Shaping a minibinder for a creatinase N-terminal domain-containing protein

The surface our binder covers is the exposed edge of a beta strand, together with an adjoining hydrophobic patch that has a few polar side chains at its rim. It belongs to a creatinase N-terminal domain-containing protein from unclassified Alphaproteobacteria.

Here is the target: MCEVGHNRALVVFSGQTDLWWLRFLKRDFRHCFVVICSQDRWVVIDPMLHFWEVSIPDVSAESDLAGWFTGQGLKVVETEIISPARRCYPPIFLSCVEVVKRILGVHRPFIITPAQLYRYLQKN

And here is the starting minibinder, 71 residues long: QLRVRLSADASDRKEIIERLERAIKRAKASPELGEITVVFHPDGDGVEVRPDGPDPDDLDVALEVVKKYLQ

Predicted starting complex, target first:
């Protein structure tokens, strides 16, 4: 139950992975994510290899989300929310050039370096 | 349902947060606010708008969570 004023979190463990090297881990413990209660909502934070996803499912704050995950066969741990100093950052981003290209709508696959992008933008 | 995707590379996180804030502000200004997906690497700061969009307060919750836990 997600209640305002309670620093509660659910840690959910999963055996699902697309990463072959994680298959050497225990069957039910190849991935984990956390669900927190914030401002009367369940908020799911799911760390993935290249990004993390923050989602707010369309469920009431009074829903028994821990029971639901357990019913799916997943291991769930209820705990208190850790302070903002939490540092669960998975590895490596896309390059800065690719990010800028996506923001600008530049679909030129051979522009790889900042200098190449600079020269391209000066012409166009 | 609201979903927000953030890059895992800490070196760009401040800029990504600023882009998320701009995308949320832009989405809240839209009269046809829909399901919002903020994706910075395949679609830039792509905001997907659907006719039956999320509760606007969910956007503020997502931003607060990102700033508090993922910054």
């Amino acid at each position: 139950m997600c209640e305002v004023g309670h620093n509660r979190a659910l840690v959910v463990f999963s055996g699902q992975t697309d990463l072959w090297w994680l298959r050497f881990l225990k069957r039910d413990f190849r991935h984990c994510f956390v669900v927190i209660c914030s401002q009367d909502r369940w908020v799911v934070i799911d760390p993935m290899l290249h990004f993390w996803e923050v989602s707010i499912p369309d469920v009431s704050a009074e829903s028994d989300l821990a029971g639901w995950f357990t019913g799916q066969g997943l291991k769930v741990v209820e705990t208190e929310i850790i302070s903002p100093a939490r540092r669960c950052y998975p590895p490596i981003f896309l390059s800065c050039v690719e990010v800028v290209k996506r923001i600008l709508g530049v679909h030129r696959p051979f522009i790889i370096t900042p200098a190449q992008l600079y020269r391209y933008l000066q012409k166009n | 349902q609201l979903r927000v995707r953030l890059s895992a590379d800490a070196s760009d996180r401040k800029e990504i947060i600023e882009r998320l804030e701009r995308a949320i502000k832009r989405a809240k200004a839209s009269p046809e606010l829909g399901e919002i997906t903020v994706v910075f690497h395949p679609d830039g700061d792509g905001v997907e708008v659907r006719p039956d969009g999320p509760d606007p307060d969910d956007l503020d919750v997502a931003l607060e969570v990102v700033k508090k836990y993922l910054q």

All structures here are models, and their effects on binding are estimates that no experiment has checked.

The binder's first strand and the loop after it pair, backbone to backbone, with the target from His50 to Ile56. Its second helix lies across target Ile36, Val43 and Ile45. Each candidate is built from, and compared with, the best design so far, which we call the template.

We begin with A8E and E64M. Binder Ala8 rests against target His50 and shares a backbone hydrogen bond with it, while Glu64, on the second helix, hydrogen-bonds to target Gln39. Predicted binding is much weaker, and no reliable complex emerges. Glutamate may crowd the end of the strand pairing, and methionine cannot replace the polar contact, but either could be responsible.

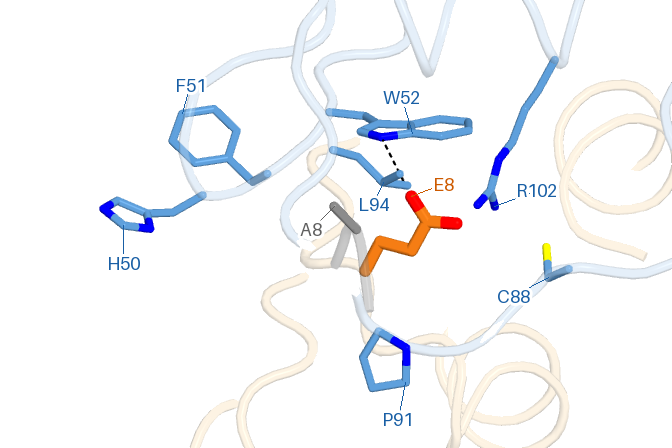
A8E near target His50, Phe51 and Trp52, with the old side chain gray, the new one orange and the target's residues blue. In every panel, a dashed line is a polar contact in that particular model; the discussion ignores those that don't recur across predictions.

Next come V4H and R13L. Binder Val4 pairs with the backbone of target Val54, and Arg13, on the first helix, leans on target Trp52. The result is far weaker predicted binding, with the binder's placement uncertain. One plausible cause is that a polar ring fits poorly in the middle of the pairing strand.

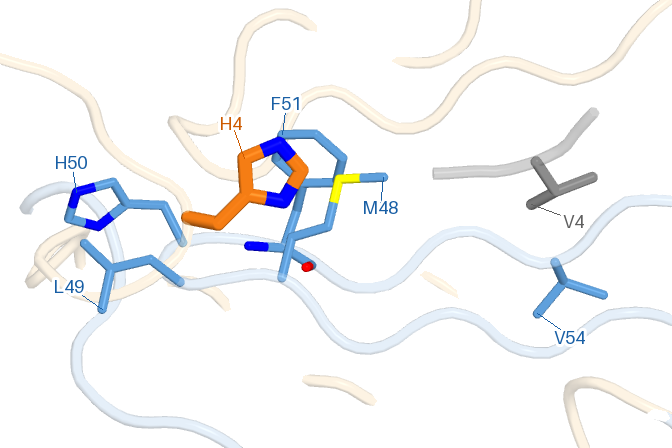
V4H, laid onto the earlier design's pose, with target Met48, Phe51 and Val54.

S11K changes a binder loop serine that has no lasting contact with the target. Predicted binding is stronger, and this becomes the template. The lysine makes no lasting contact either, but binder Val66 now meets target Val54, and binder Tyr69 gains a backbone hydrogen bond to target Tyr89, while Ala8 stops resting on target His50. The benefit seems indirect.

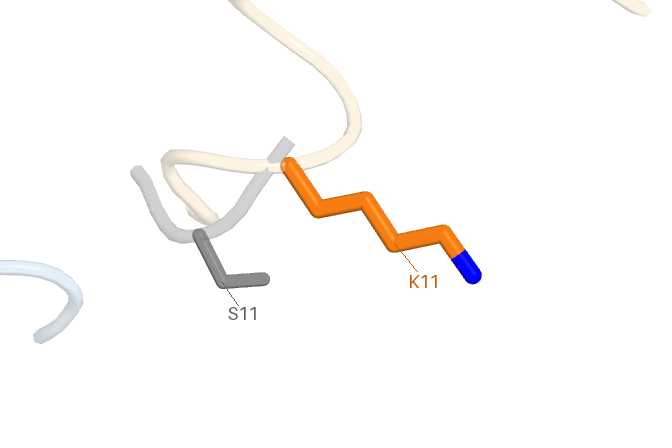
S11K, with the old binder laid onto the new pose and no target residue close enough to draw.

V61Q alters a second-helix valine nestled among target Ser38, Gln39, Arg41 and Ile56. This single change makes predicted binding much weaker and leaves no trustworthy pose. The niche probably suits a compact nonpolar side chain better than a longer polar one.

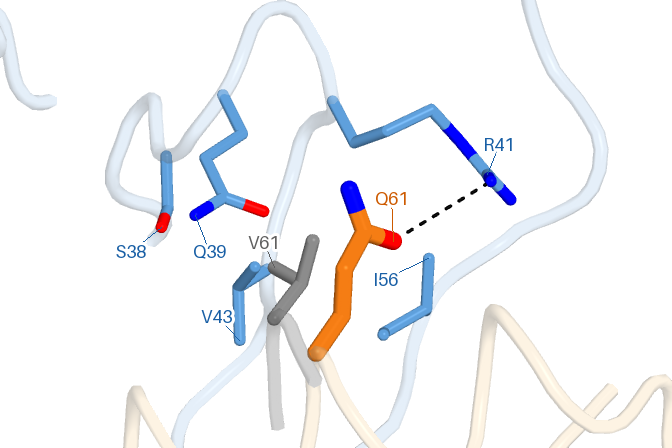
V61Q among target Ser38, Gln39, Arg41, Val43 and Ile56.

Now take Y69H with L70E. Binder Tyr69 lies against target Ile36, Ile81, Pro84 and Ile103, and binder Leu70 against target Ile45, Trp52, Tyr89 and Ile103. Predicted binding is far weaker, with no convincing arrangement of the chains. Both changes put more polar groups on a greasy surface, which is likely costly.

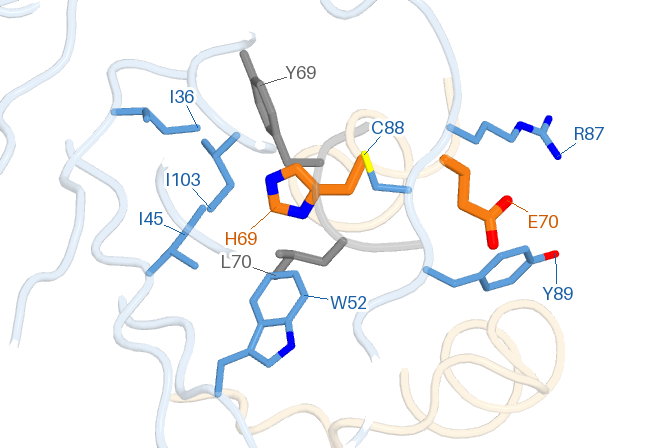
Y69H and L70E beside target Ile36, Ile45, Trp52, Tyr89 and Ile103.

Another candidate pairs D9Y, at a loop aspartate with no regular partner, with L70Y, at that same leucine. It gives stronger predicted binding, and both changes are kept. Tyr9 contacts target His50 and Phe93 and hydrogen-bonds to His50 and the Leu49 backbone, while Tyr70 retains target Trp52. The added surface at position 9 is an appealing explanation, though neither change is tested alone.

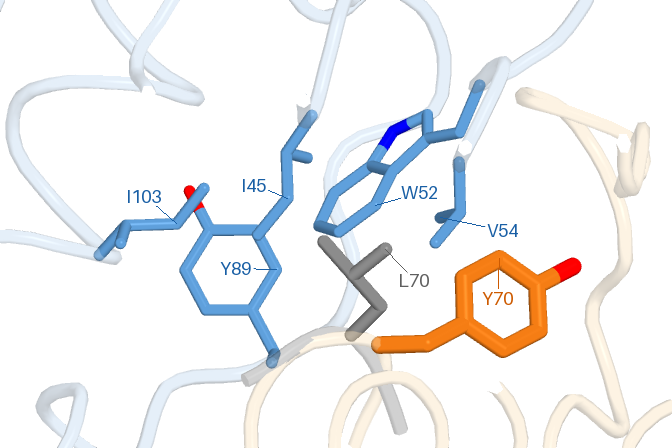
L70Y with target Ile45, Trp52, Val54, Tyr89 and Ile103.

E35K and K68E reverse two binder charges, in a loop and on the second helix, neither in steady contact with the target. Predicted binding comes out stronger, so both join the template. The new side chains also stay free, and the contacts do not explain the gain.

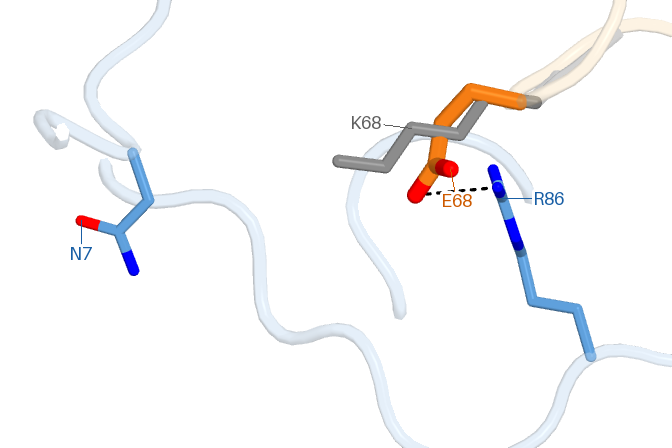
K68E with target Asn7 and Arg86.

S7P replaces a serine at the end of the binder's first strand that just grazes target His50 and Phe51. Here predicted binding is much weaker. The binder shifts, leaving Pro7 near target Ile56, and Tyr9 loses its hold on target Leu49 and His50. Proline's restricted backbone may be awkward in this particular template.

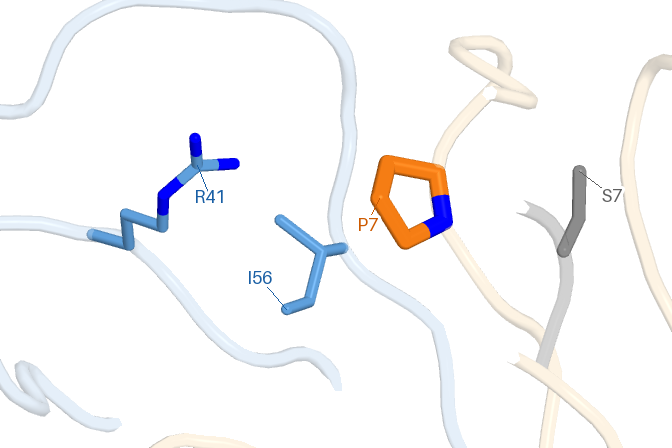
S7P, with the old binder laid onto the new pose, near target Arg41 and Ile56.

Consider R13Y with E68Y. Binder Arg13 now rests on target Tyr89, while Glu68 has no fixed partner. The pair yields far weaker predicted binding. Tyr13 only brushes target Pro90, Tyr68 reaches the target's Val4 and Gly5, and binder Gln71 loses a backbone hydrogen bond with target Tyr89. The new contacts apparently cannot offset the losses around Tyr89.

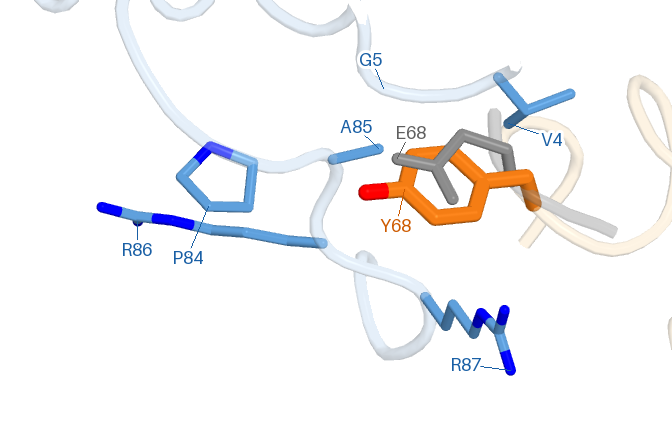
E68Y with target Val4, Gly5 and Pro84 through Arg87.

D55Q changes a binder loop aspartate that forms a salt bridge with target Arg41. Predicted binding is essentially unchanged, and the template stays. Glutamine gives up the contact, so this bridge looks dispensable, perhaps because binder Asp58 can also pair with that arginine.

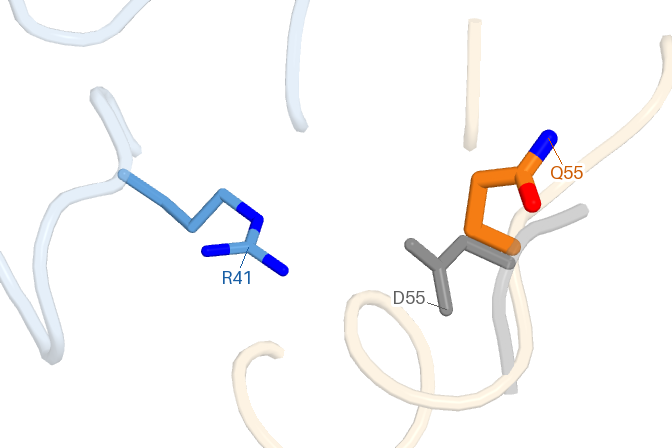
D55Q and target Arg41.

Then we have R5E and E68M. Binder Arg5 lies across target Phe51 and Glu53, forming a salt bridge with the latter, whereas Glu68 is unengaged. Predicted binding becomes much weaker, and the model cannot place the binder reliably. Repulsion between the new Glu5 and target Glu53 is the natural suspect, though the methionine may contribute.

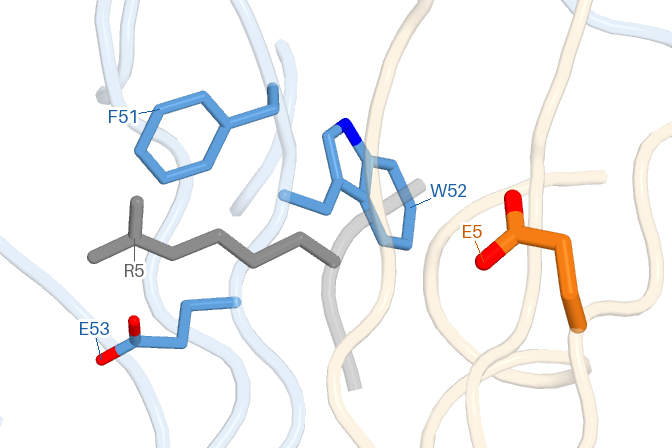
R5E, laid onto the earlier design's pose, beside target Phe51, Trp52 and Glu53.

D55V and V61R revisit the aspartate that bridges to target Arg41 and the valine tucked beside that arginine. Again predicted binding is far weaker, without a dependable pose. Since losing the bridge was tolerated before, the likelier problem is a long, positive side chain at position 61.

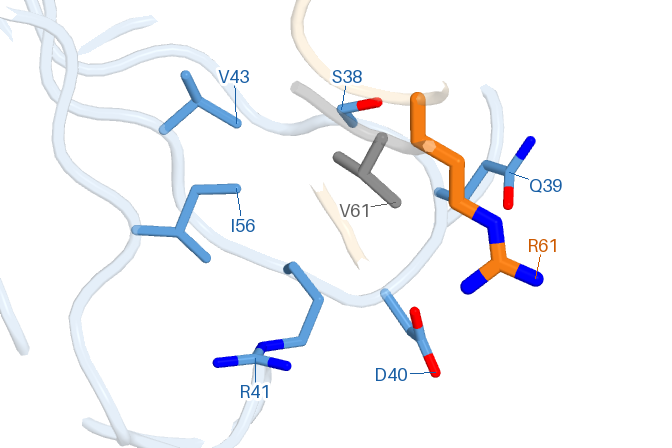
V61R among target Ser38 through Arg41, Val43 and Ile56.

At the binder's amino terminus we try Q1R and R3F. Gln1 skims target Ile56 and Pro57, and Arg3 lies on target Glu53 and Ser55. Predicted binding is weaker. Arg1 remains marginal, Phe3 keeps only Glu53, and binder Arg13 and Gln71 lose contacts with target Tyr89. A phenyl ring may be a poorer match for this polar spot.

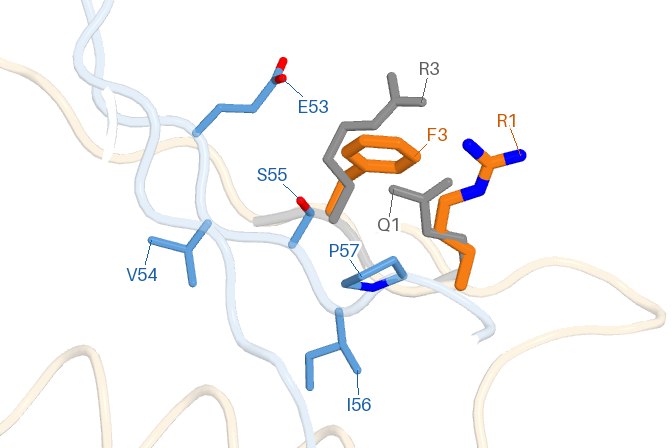
R3F and Q1R along target Glu53 through Pro57.

The next candidate combines S7P, R22K, S30A and P54A. Binder Ser7 lightly touches target His50 and Phe51; the others, in the first helix and loops, have no steady contact. Predicted binding is stronger, and all four are carried forward. Pro7 stays where serine was, and binder Tyr9 gains target Pro91 while losing contacts with Leu49 and His50. Since S7P alone was harmful, the accompanying changes presumably help the fold accommodate it, though the contacts do not show how.

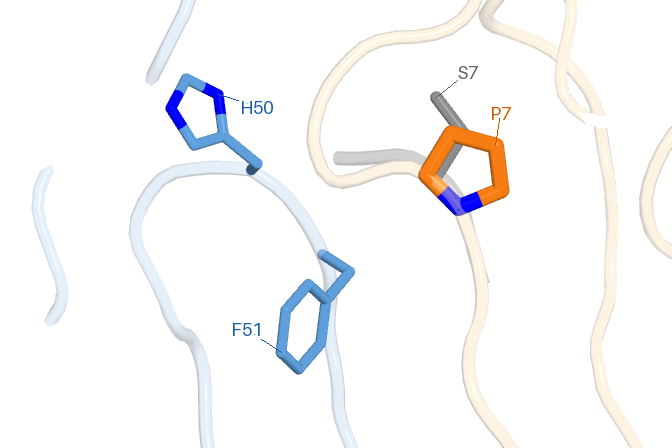
S7P beside target His50 and Phe51.

Now come L2N, R3V, D55E and Q71R. Binder Leu2 pairs with and packs against target Ile56, and Arg3 contacts target Glu53. Asp55 now only grazes target Arg41, as Gln71 does target Arg87 through Tyr89. We get weaker predicted binding. Asn2 hydrogen-bonds to target Glu53, Val3 pairs with target Val54, and Gln1 takes over the pairing with Ile56. Glu55 is free, and Arg71 makes a backbone hydrogen bond to target Arg102. The strand seems to have slipped into a less favorable register.

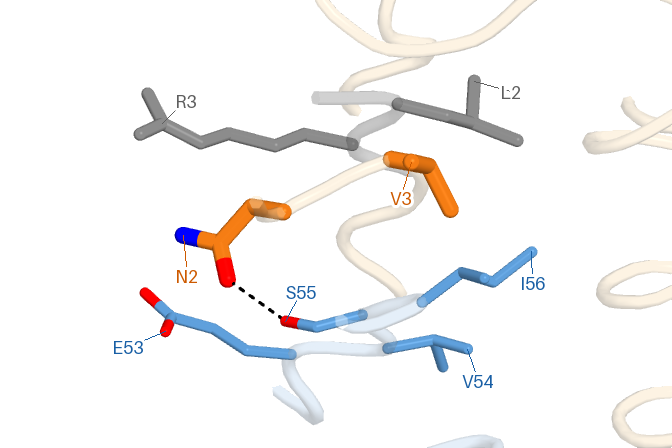
L2N and R3V, with the old binder laid onto the new pose, along target Glu53 through Ile56.

Another set is R5K, D57N, E64G and Q71L. Binder Arg5 bridges to target Glu53, while the other three make glancing contacts with target Arg41, Gln39 and the Tyr89 loop, respectively. Predicted binding holds about level, so the template is retained. Lys5 still lies on target Phe51 and Glu53 without the salt bridge, Asn57 and Gly64 are free, and Leu71 stays peripheral. Binder Tyr9 regains target His50. Keeping a long, positive side chain at position 5 may be enough.

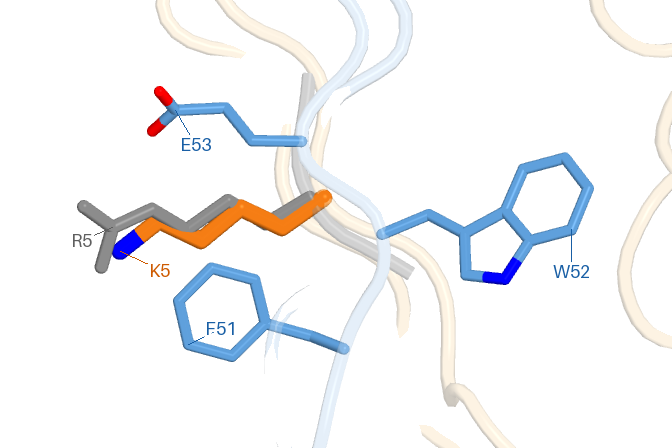
R5K with target Phe51, Trp52 and Glu53.

We turn to L2I, R13N, D57V and V65T. Binder Leu2 holds target Ile56, Arg13 touches target Tyr89, Asp57 skims target Arg41, and Val65 covers target Ile36, Val43 and Ile45. Predicted binding turns out weaker. Ile2 preserves its contacts and Val57 settles on Arg41, but Asn13 loses Tyr89 and Thr65 loses Ile36. Those losses, and a hydroxyl on the hydrophobic patch, could each contribute.

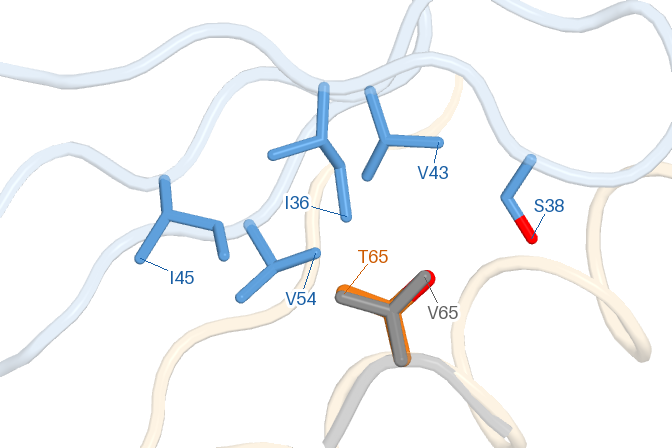
V65T against target Ile36, Val43 and Ile45.

The best design overall therefore carries S7P, D9Y, S11K, R22K, S30A, E35K, P54A, K68E and L70Y. Its interface is modeled with confidence, and its predicted binding is much stronger than at the start.

Its sequence is: QLRVRLPAYAKDRKEIIERLEKAIKRAKAAPELGKITVVFHPDGDGVEVRPDGADPDDLDVALEVVKEYYQ

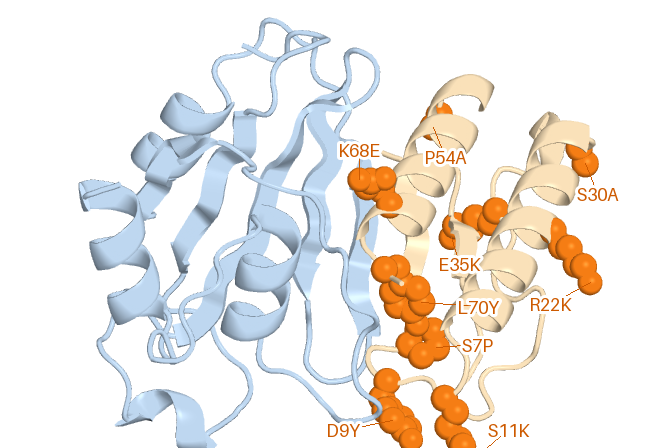
The whole final complex, with the target pale blue, the binder pale orange and side chains that differ from the start as orange spheres.

So what does this target want? The predictions favor a strand whose positions 2, 4 and 6, followed by loop position 8, pair with the backbone of target Ile56, Val54, Trp52 and His50. They favor nonpolar side chains at those positions, a small one at 8, and long, positive ones at 3 and 5 beside target Glu53.

On the second helix, they favor compact hydrophobic residues at 61 and 65 and tyrosine at 69, followed by a large hydrophobic or aromatic residue at 70 against target Trp52. Around the rim, the best model has binder Asp58 at target Arg41, Arg13 on target Tyr89, and Tyr9 on target Pro91 through Phe93. Many of these preferences are inferred from grouped changes, and proline at 7 is tolerated only in some sequence contexts. What the predictions discourage is a negative charge facing target Glu53, a long polar side chain at 61, added polarity over the hydrophobic patch, and changes that shift the strand's register.